# Side-chain swaps in a minibinder against a DUF924 protein

The target is a DUF924 domain-containing protein from Pseudomonadota.

Target sequence: MTEPPSIRDTLDFWFLPLSDPGHGKPREIWWKSTPDFDAETASRFGAAIERAVAGGLDAWKASPEGTLALILLCDQFPRNCFRRSARAFCGDAKALEVARLALARLYPAAFAPTVRLFFYMPFGHSEALADQHLACALFDTIGGEENLKSAAEHRDVVARFGRFPHRNEVLGRPSTPEELDYLRNANRYGQ

Starting minibinder: MLPEQRAALKAIVTALIGIVEKLGSSDAKQLAAQILREFYDIVKAGKDEELTKRAKKAIKSVKPR

Here is the predicted structure of the unmutated complex.
């Protein structure tokens, strides 16, 4: 019987432990994952994802660290575990709720800008244009040309279509002809 | 409040105010204003009088739904 992961286990997995020279620095694996990393994410955190989405880890919202870990379990880890599946998005509503709370409590300010990005990413994954505008404004506070470009691209897609067309197939949503034309050359963001 | 936390506070509050002041979207304004209302005691504690005045003005400009 394995122990459930802690807040520390979750943060160390994603950001590396303090003892690692890469701790808290950008990691390419966040954007270009591997099958091994995805398998490890699923093995170590699969049950924690389900528990987090169901509200079973809501006590973690009492601290900045716990709130960030909860956001990762709801927003990031399902995307690693459930490629090409509707399950990749199963935690998005929960992640938005928790990210709104974190913002209202100024929890992102407790962290370096690279880490703050993950408090803001749930807004960038939303199919609500209001959330997309918030994401662009928040990403702008971090800076970085690639972050700003990515946020603007997500917003422009939702502004154009009211949703992310790359999700249509796995969600069972019929694509419009315009969305099909878009998808021929679109970035799927690892989904 | 540490100086880096104060800088982060100012950046986030300024971004939310910008949504309220500059976007035509009613839903985006409502979201930003609601976050500013929940955040307002932290803004006051930061003791930036100009920022606090701007935040209060932005909050008042948007009726809650």
């Amino acid at each position: 019987m394995t122990e459930p992961p802690s807040i520390r286990d979750t943060l160390d997995f994603w950001f590396l432990p303090l003892s690692d020279p890469g701790h808290g620095k950008p990691r390419e694996i966040w954007w270009k994952s591997t099958p091994d990393f995805d398998a490890e994410t699923a093995s170590r955190f699969g049950a924690a994802i389900e528990r987090a989405v169901a509200g079973g880890l809501d006590a973690w919202k009492a601290s900045p660290e716990g709130t960030l870990a909860l956001i990762l379990l709801c927003d990031q880890f399902p995307r690693n575990c459930f490629r090409r599946s509707a399950r990749a998005f199963c935690g998005d509503a929960k992640a938005l709720e928790v990210a709104r709370l974190a913002l209202a409590r100024l929890y992102p300010a407790a962290f370096a800008p690279t880490v703050r990005l993950f408090f803001y990413m749930p807004f960038g994954h939303s199919e609500a244009l209001a959330d997309q505008h918030l994401a662009c404004a928040l990403f702008d506070t971090i800076g970085g040309e690639e972050n700003l470009k990515s946020a603007a691209e997500h917003r422009d897609v939702v502004a154009r279509f009211g949703r992310f067309p790359h999700r249509n197939e796995v969600l069972g949503r019929p694509s419009t002809p315009e969305e099909l034309d878009y998808l021929r050359n679109a970035n799927r963001y690892g989904q | 409040m540490l100086p880096e936390q104060r800088a982060a506070l100012k950046a986030i509050v300024t971004a939310l105010i910008g949504i309220v002041e500059k976007l035509g979207s009613s839903d985006a304004k409502q979201l930003a204003a609601q976050i500013l209302r929940e955040f307002y005691d932290i803004v006051k504690a930061g003791k930036d009088e100009e920022l606090t005045k701007r935040a209060k003005k932005a909050i008042k400009s948007v009726k809650p739904r």

All structures and outcomes here are computed predictions, and none has been tested experimentally.

## The binder's second helix

The first mutant, p.Phe39Tyr, ranks level with its parent, the starting design. Phe39, on the binder's second helix, lies against the target's Ala104 and Leu106. Tyrosine keeps both neighbours, reaches target Leu103 and forms a hydrogen bond to its backbone. Meanwhile binder Leu31 loses target Arg100 and Asp131, and binder Ile42 loses target Arg105, which may cancel the benefit of the new bond. The parent keeps Phe39.

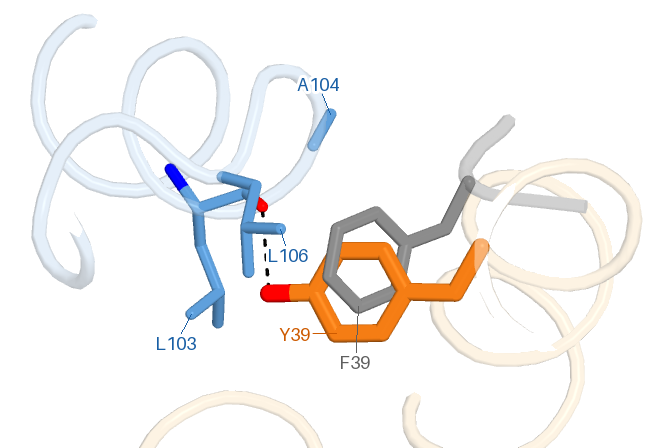
The p.Phe39Tyr swap, with the old side chain in gray, the new one in orange, and target Leu103, Ala104 and Leu106 in blue. Each close-up shows one of several predicted models, with close polar atoms joined by dashes; the discussion ignores those that don't recur across predictions.

With p.Asp27Tyr, the design ranks far lower. Asp27, near the start of the same helix, only grazes target Ala130, yet with tyrosine there the binder cannot be placed reliably. So faint a contact does not explain the drop. An aspartate near a helix's amino end often stabilizes it, so the cost could lie in the binder's own fold, or in finding room for the ring. The swap is dropped.

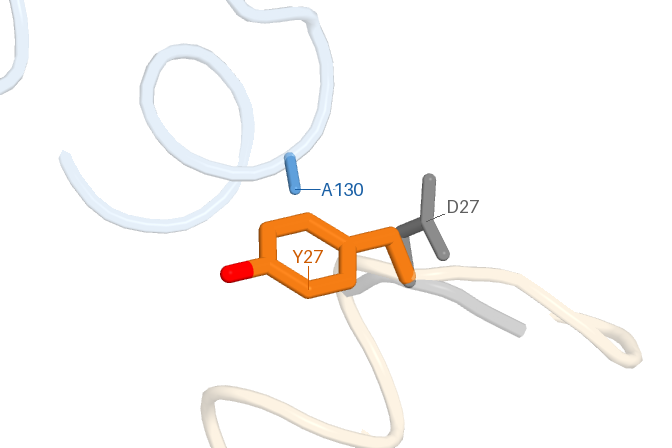
Binder position 27 in p.Asp27Tyr, shown with target Ala130.

The p.Glu38Ala mutant also falls far below the parent and is set aside. Binder Glu38 makes only glancing contact with target Arg100 and Ala104, and the alanine version has no dependable docking position. Opposite charges attract without close packing, so a lost attraction to Arg100 is a plausible cause, though unproven.

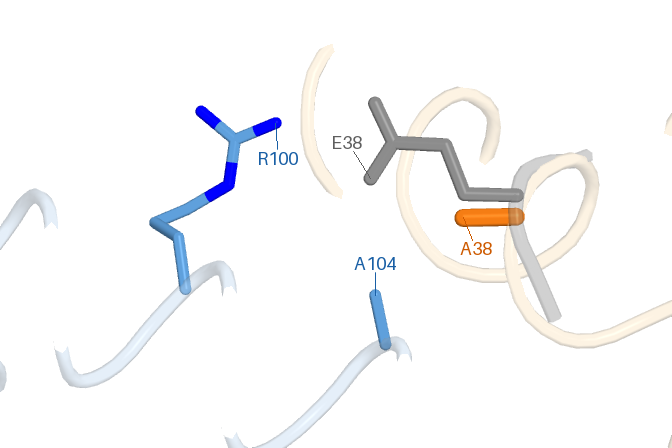
The p.Glu38Ala mutant laid onto the parent's pose, beside target Arg100 and Ala104.

## The first helix

Introducing p.Ala8Ser weakens the modelled interaction. Binder Ala8 rests against target Ala109, a meeting of two small nonpolar side chains, and with serine the arrangement of the complex becomes uncertain. A hydroxyl is costly to bury without a partner, and serine favors a helix less than alanine does. Either could matter here, and Ala8 stays.

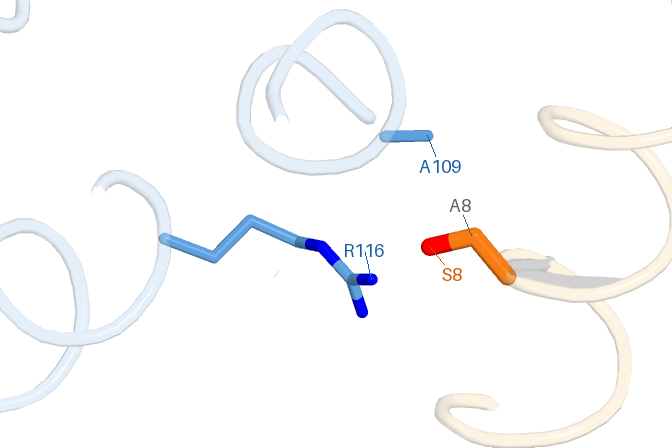
A close view of p.Ala8Ser with target Ala109 and Arg116.

Farther along the helix, p.Ile19Gln ranks lower too. Binder Ile19 sits against target Leu134 and Ala137, which make a hydrophobic patch on one face of a helix. The glutamine mutant finds no convincing placement, probably because a polar amide is a poor substitute for branched hydrocarbon on that surface. The parent retains isoleucine.

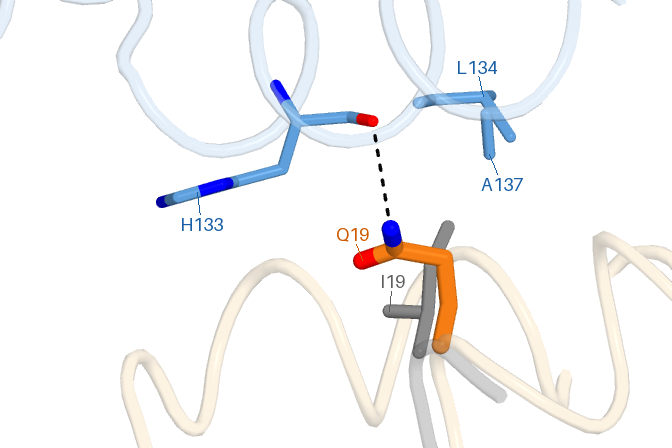
The p.Ile19Gln swap alongside target His133, Leu134 and Ala137.

## The face toward target Arg100 and Ala130

The modelled interaction gets weaker with p.Leu31Met. From the binder's second helix, Leu31 spans two stretches of the target, touching Arg100 in one and Ala130, Asp131 and Leu134 in the other. Methionine holds only Ala130 and Leu134. Both side chains are hydrophobic, so shape is the likelier issue: leucine's forked end may fill this space better than a slender, flexible chain. Leucine is retained.

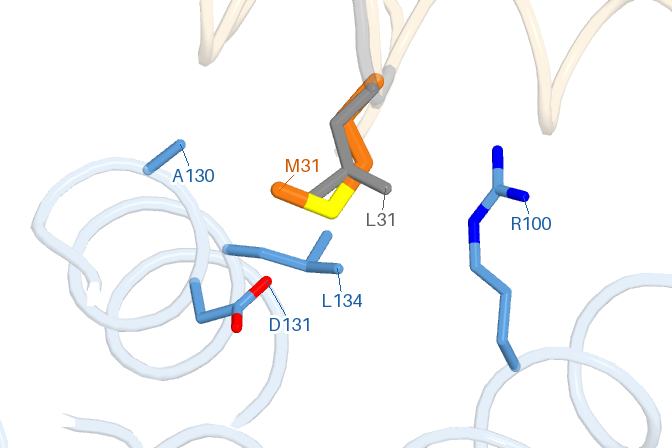
Target Arg100, Ala130, Asp131 and Leu134 around the p.Leu31Met swap.

One turn along, p.Gln34Asp ranks higher and becomes the parent. The old and new side chains both merely brush target Arg100. Elsewhere, binder Glu38 settles against target Ala104, while binder Phe39 slips off target Leu106. The added negative charge may complement Arg100, which would fit the cost of removing the acid at binder position 38, although no salt bridge is evident.

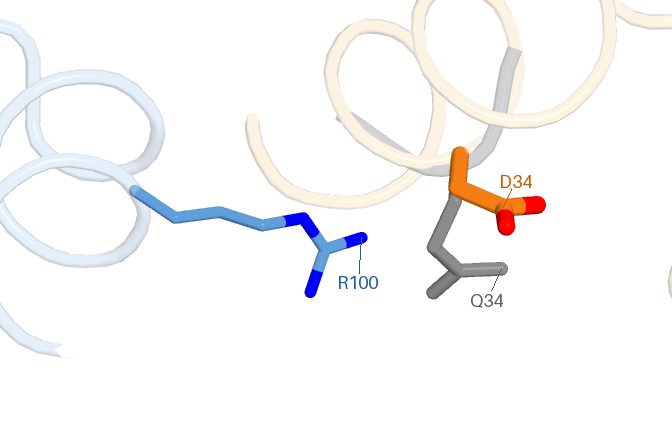
The p.Gln34Asp swap near target Arg100.

On this Asp34 parent, p.Leu31Val ranks far lower and is discarded. Binder Leu31 here contacts target Arg100, Ala130 and Leu134, whereas valine, a carbon shorter, only skims Arg100 and Leu134. It seems to lack the reach, and its branching next to the backbone is less comfortable in a helix. Together with methionine, it suggests that this position needs a particular shape as well as a nonpolar surface.

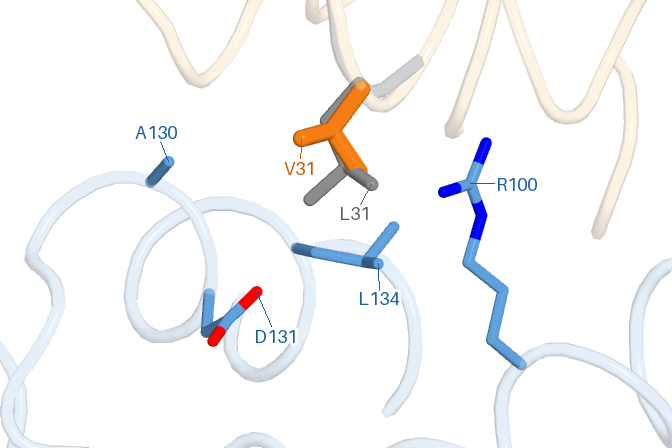
The p.Leu31Val swap among target Arg100, Ala130, Asp131 and Leu134.

The p.Ala28Leu swap gives a weaker modelled interaction. Binder Ala28 tucks against target Ala130 and His133; leucine meets Ala130 and Leu134 instead, and the binder shifts on the target. In that arrangement binder Ile12 gains target Pro108 and Ala109, and binder Ile35 gains target Ala104. However, binder Leu31 comes away from Ala130 and Leu134, and Glu38 from Ala104. The extra bulk appears to push Leu31 out of its seat, so the new contacts come at too high a price. Ala28 remains.

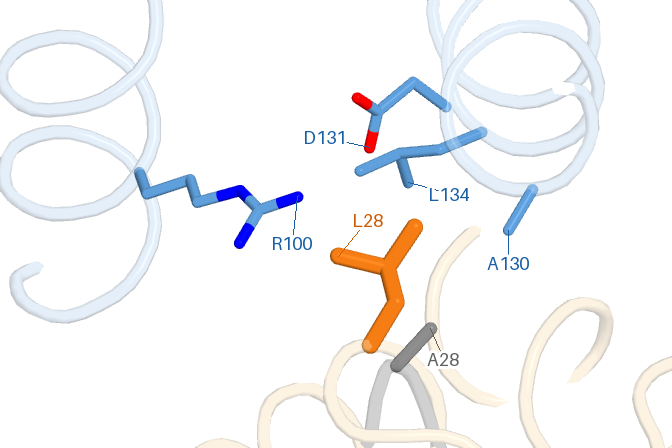
The p.Ala28Leu swap, with the parent laid onto the mutant's pose, near target Arg100, Ala130, Asp131 and Leu134.

## The loop between the helices

Next comes p.Ser25Asn, which ranks far higher than the parent. Ser25, in the binder's connecting loop, has no consistent partner on the target, while the longer asparagine reaches target His133. The first helix also gains contacts: binder Gln5 with target Ala110, Ile12 with target Ala109, and Val13 with target Leu106. Binder Phe39 gives up a contact with target Leu103. Changes so far from the swap suggest that asparagine alters how the whole binder sits, perhaps through the conformation of the loop. Asn25 is carried forward with Asp34.

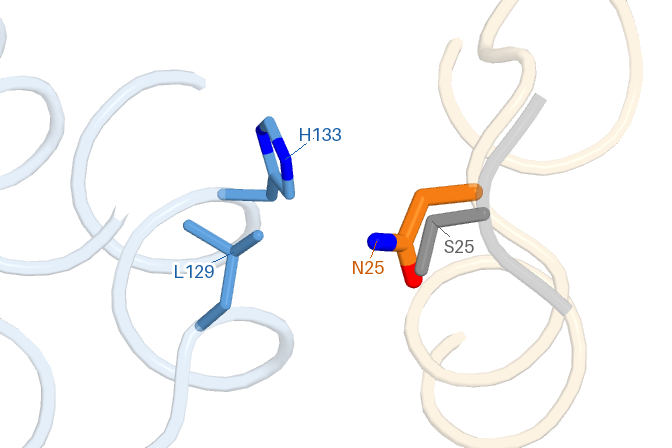
The p.Ser25Asn swap with target Leu129 and His133.

## The patch from target Ala104 to Ala110

With p.Phe39Ser, the modelled interaction gets stronger. In the current parent, binder Phe39 touches target Ala104 and Leu106, and the much smaller serine still touches both. The contacts alone therefore do not explain the gain. Since tyrosine made no difference on the starting design, an aromatic ring seems unnecessary here, and removing it may let the second helix sit more comfortably. Ser39 joins the parent.

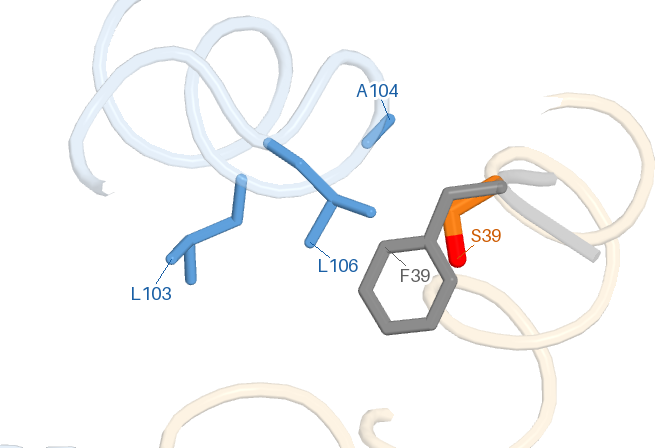
Target Leu103, Ala104 and Leu106 beside the p.Phe39Ser swap.

The ranking is essentially unchanged by p.Gln5Glu. At the start of the binder's first helix, glutamate lies against target Ala109 and Ala110 just as glutamine does, and binder Leu31 picks up target Asp131. The two side chains are nearly the same shape, and the neighbouring alanines offer no charge to discriminate between them, which probably accounts for the tie. The parent keeps Gln5.

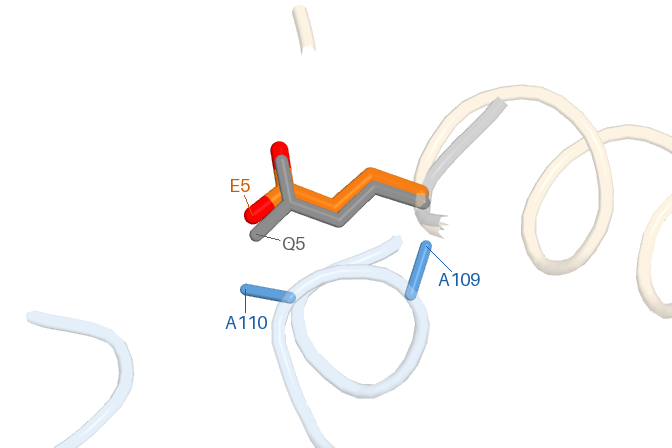
The p.Gln5Glu swap next to target Ala109 and Ala110.

## The loop beside target His133

Back in the binder's loop, p.Leu23Ala ranks about the same as the parent. Leu23 leans on target His133, while alanine makes no lasting contact with the target. That contact seems dispensable, perhaps because binder Asn25 and Ala28 also meet the histidine. The swap is not adopted.

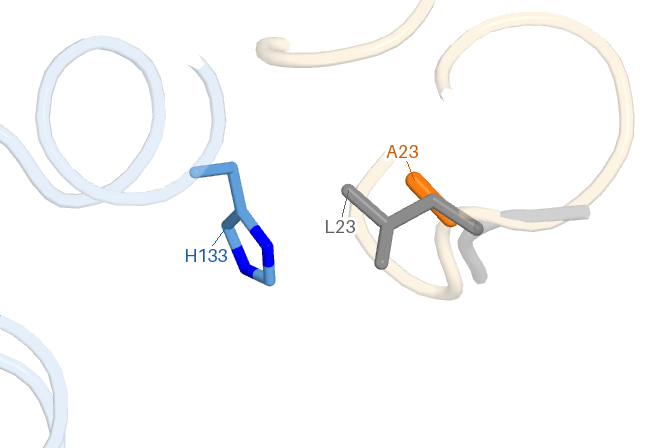
Binder position 23 in p.Leu23Ala, with target His133.

The p.Leu23Thr mutant likewise leaves the modelled interaction much as it was. Threonine, shorter and more polar than leucine, reduces the contact with target His133 to a light touch. The position apparently does not need a large hydrophobic group, but with nothing gained the parent is unchanged.

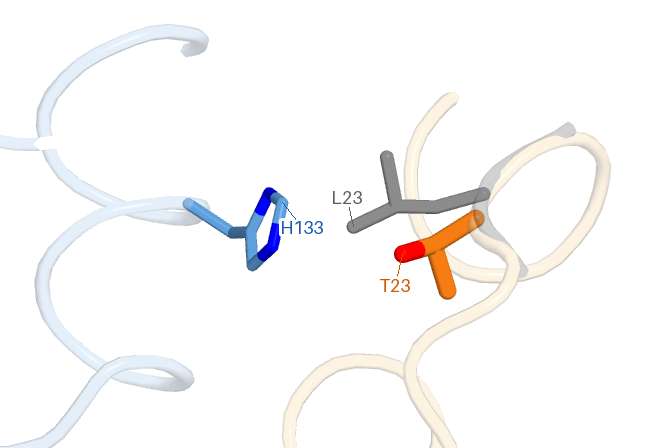
The p.Leu23Thr swap and target His133.

Going larger with p.Leu23Phe produces no real change in rank. The ring takes over leucine's contact with target His133, while binder Asn25 loses its own. Phenylalanine may be compensating, or the benefit of Asn25 may rest on more than touching that histidine. Leu23 stays in place.

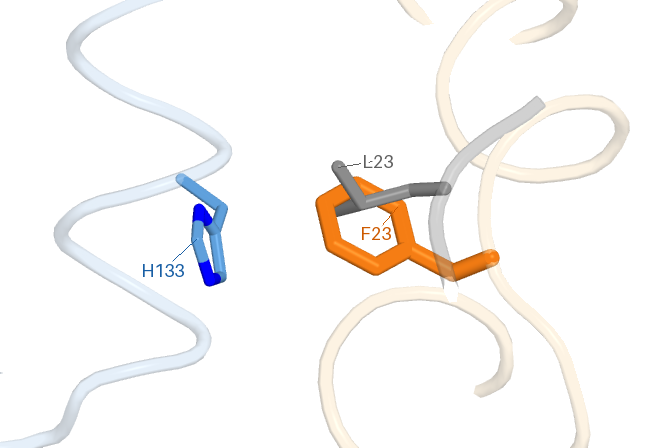
Target His133 beside the p.Leu23Phe swap.

## The edge at target Arg105 and Leu106

The p.Ile42Leu mutant ranks far lower and is not kept. Ile42, on the binder's second helix, nestles against target Arg105 and Leu106; with leucine, the binder's position on the target is no longer well defined. These side chains are isomers of similar hydrophobicity, so the likely cause is the location of the branch. Isoleucine carries its bulk closer to the backbone, which may be what this surface accommodates.

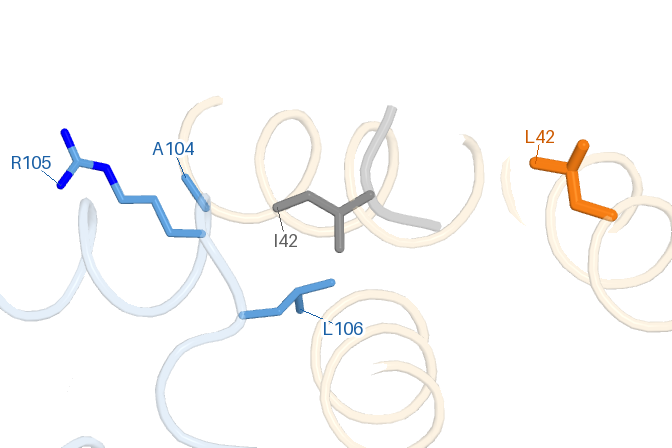
The p.Ile42Leu mutant laid onto the parent's pose, with target Ala104, Arg105 and Leu106.

## The interface as a whole

The best design combines p.Ser25Asn, p.Gln34Asp and p.Phe39Ser. It ranks far higher than the starting design, and its interface is predicted with confidence.

Final sequence: MLPEQRAALKAIVTALIGIVEKLGNSDAKQLAADILRESYDIVKAGKDEELTKRAKKAIKSVKPR

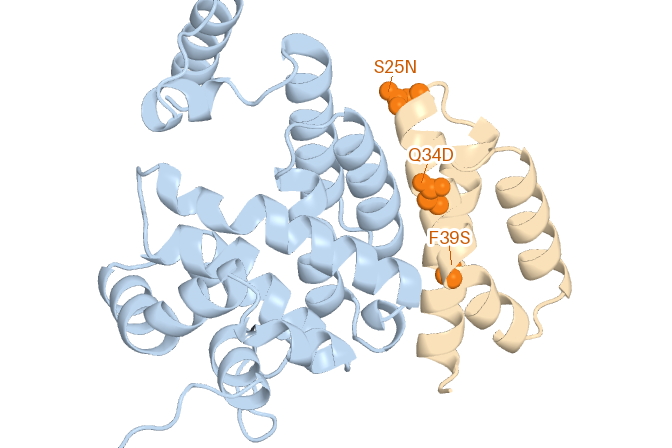
The final complex, with the target in pale blue, the binder in pale orange and the side chains that differ from the start as orange spheres.

Against this target, the predictions favor closely fitted nonpolar side chains on both binder helices. They prefer alanine at position 8, facing target Ala109, and at 28, facing target Ala130 and His133. Branched side chains carry the larger contacts: Ile19 against target Leu134 and Ala137, Leu31 against target Ala130 and Leu134, and Ile42 against target Arg105 and Leu106. Binder Leu9, Ala11, Ile12, Val13, Ala15 and Ile35 extend this surface, though no mutant tests them.

Around that core, the predictions favor acidic residues at binder positions 34 and 38, near target Arg100, along with asparagine at 25 and serine over phenylalanine at 39. Position 23 tolerates small, polar and aromatic replacements, and position 5 accepts glutamine or glutamate. The changes to avoid, on this computed evidence, are polar groups at 8 and 19, added bulk at 27 and 28, trimming Glu38 to alanine, and even seemingly conservative swaps at 31 and 42.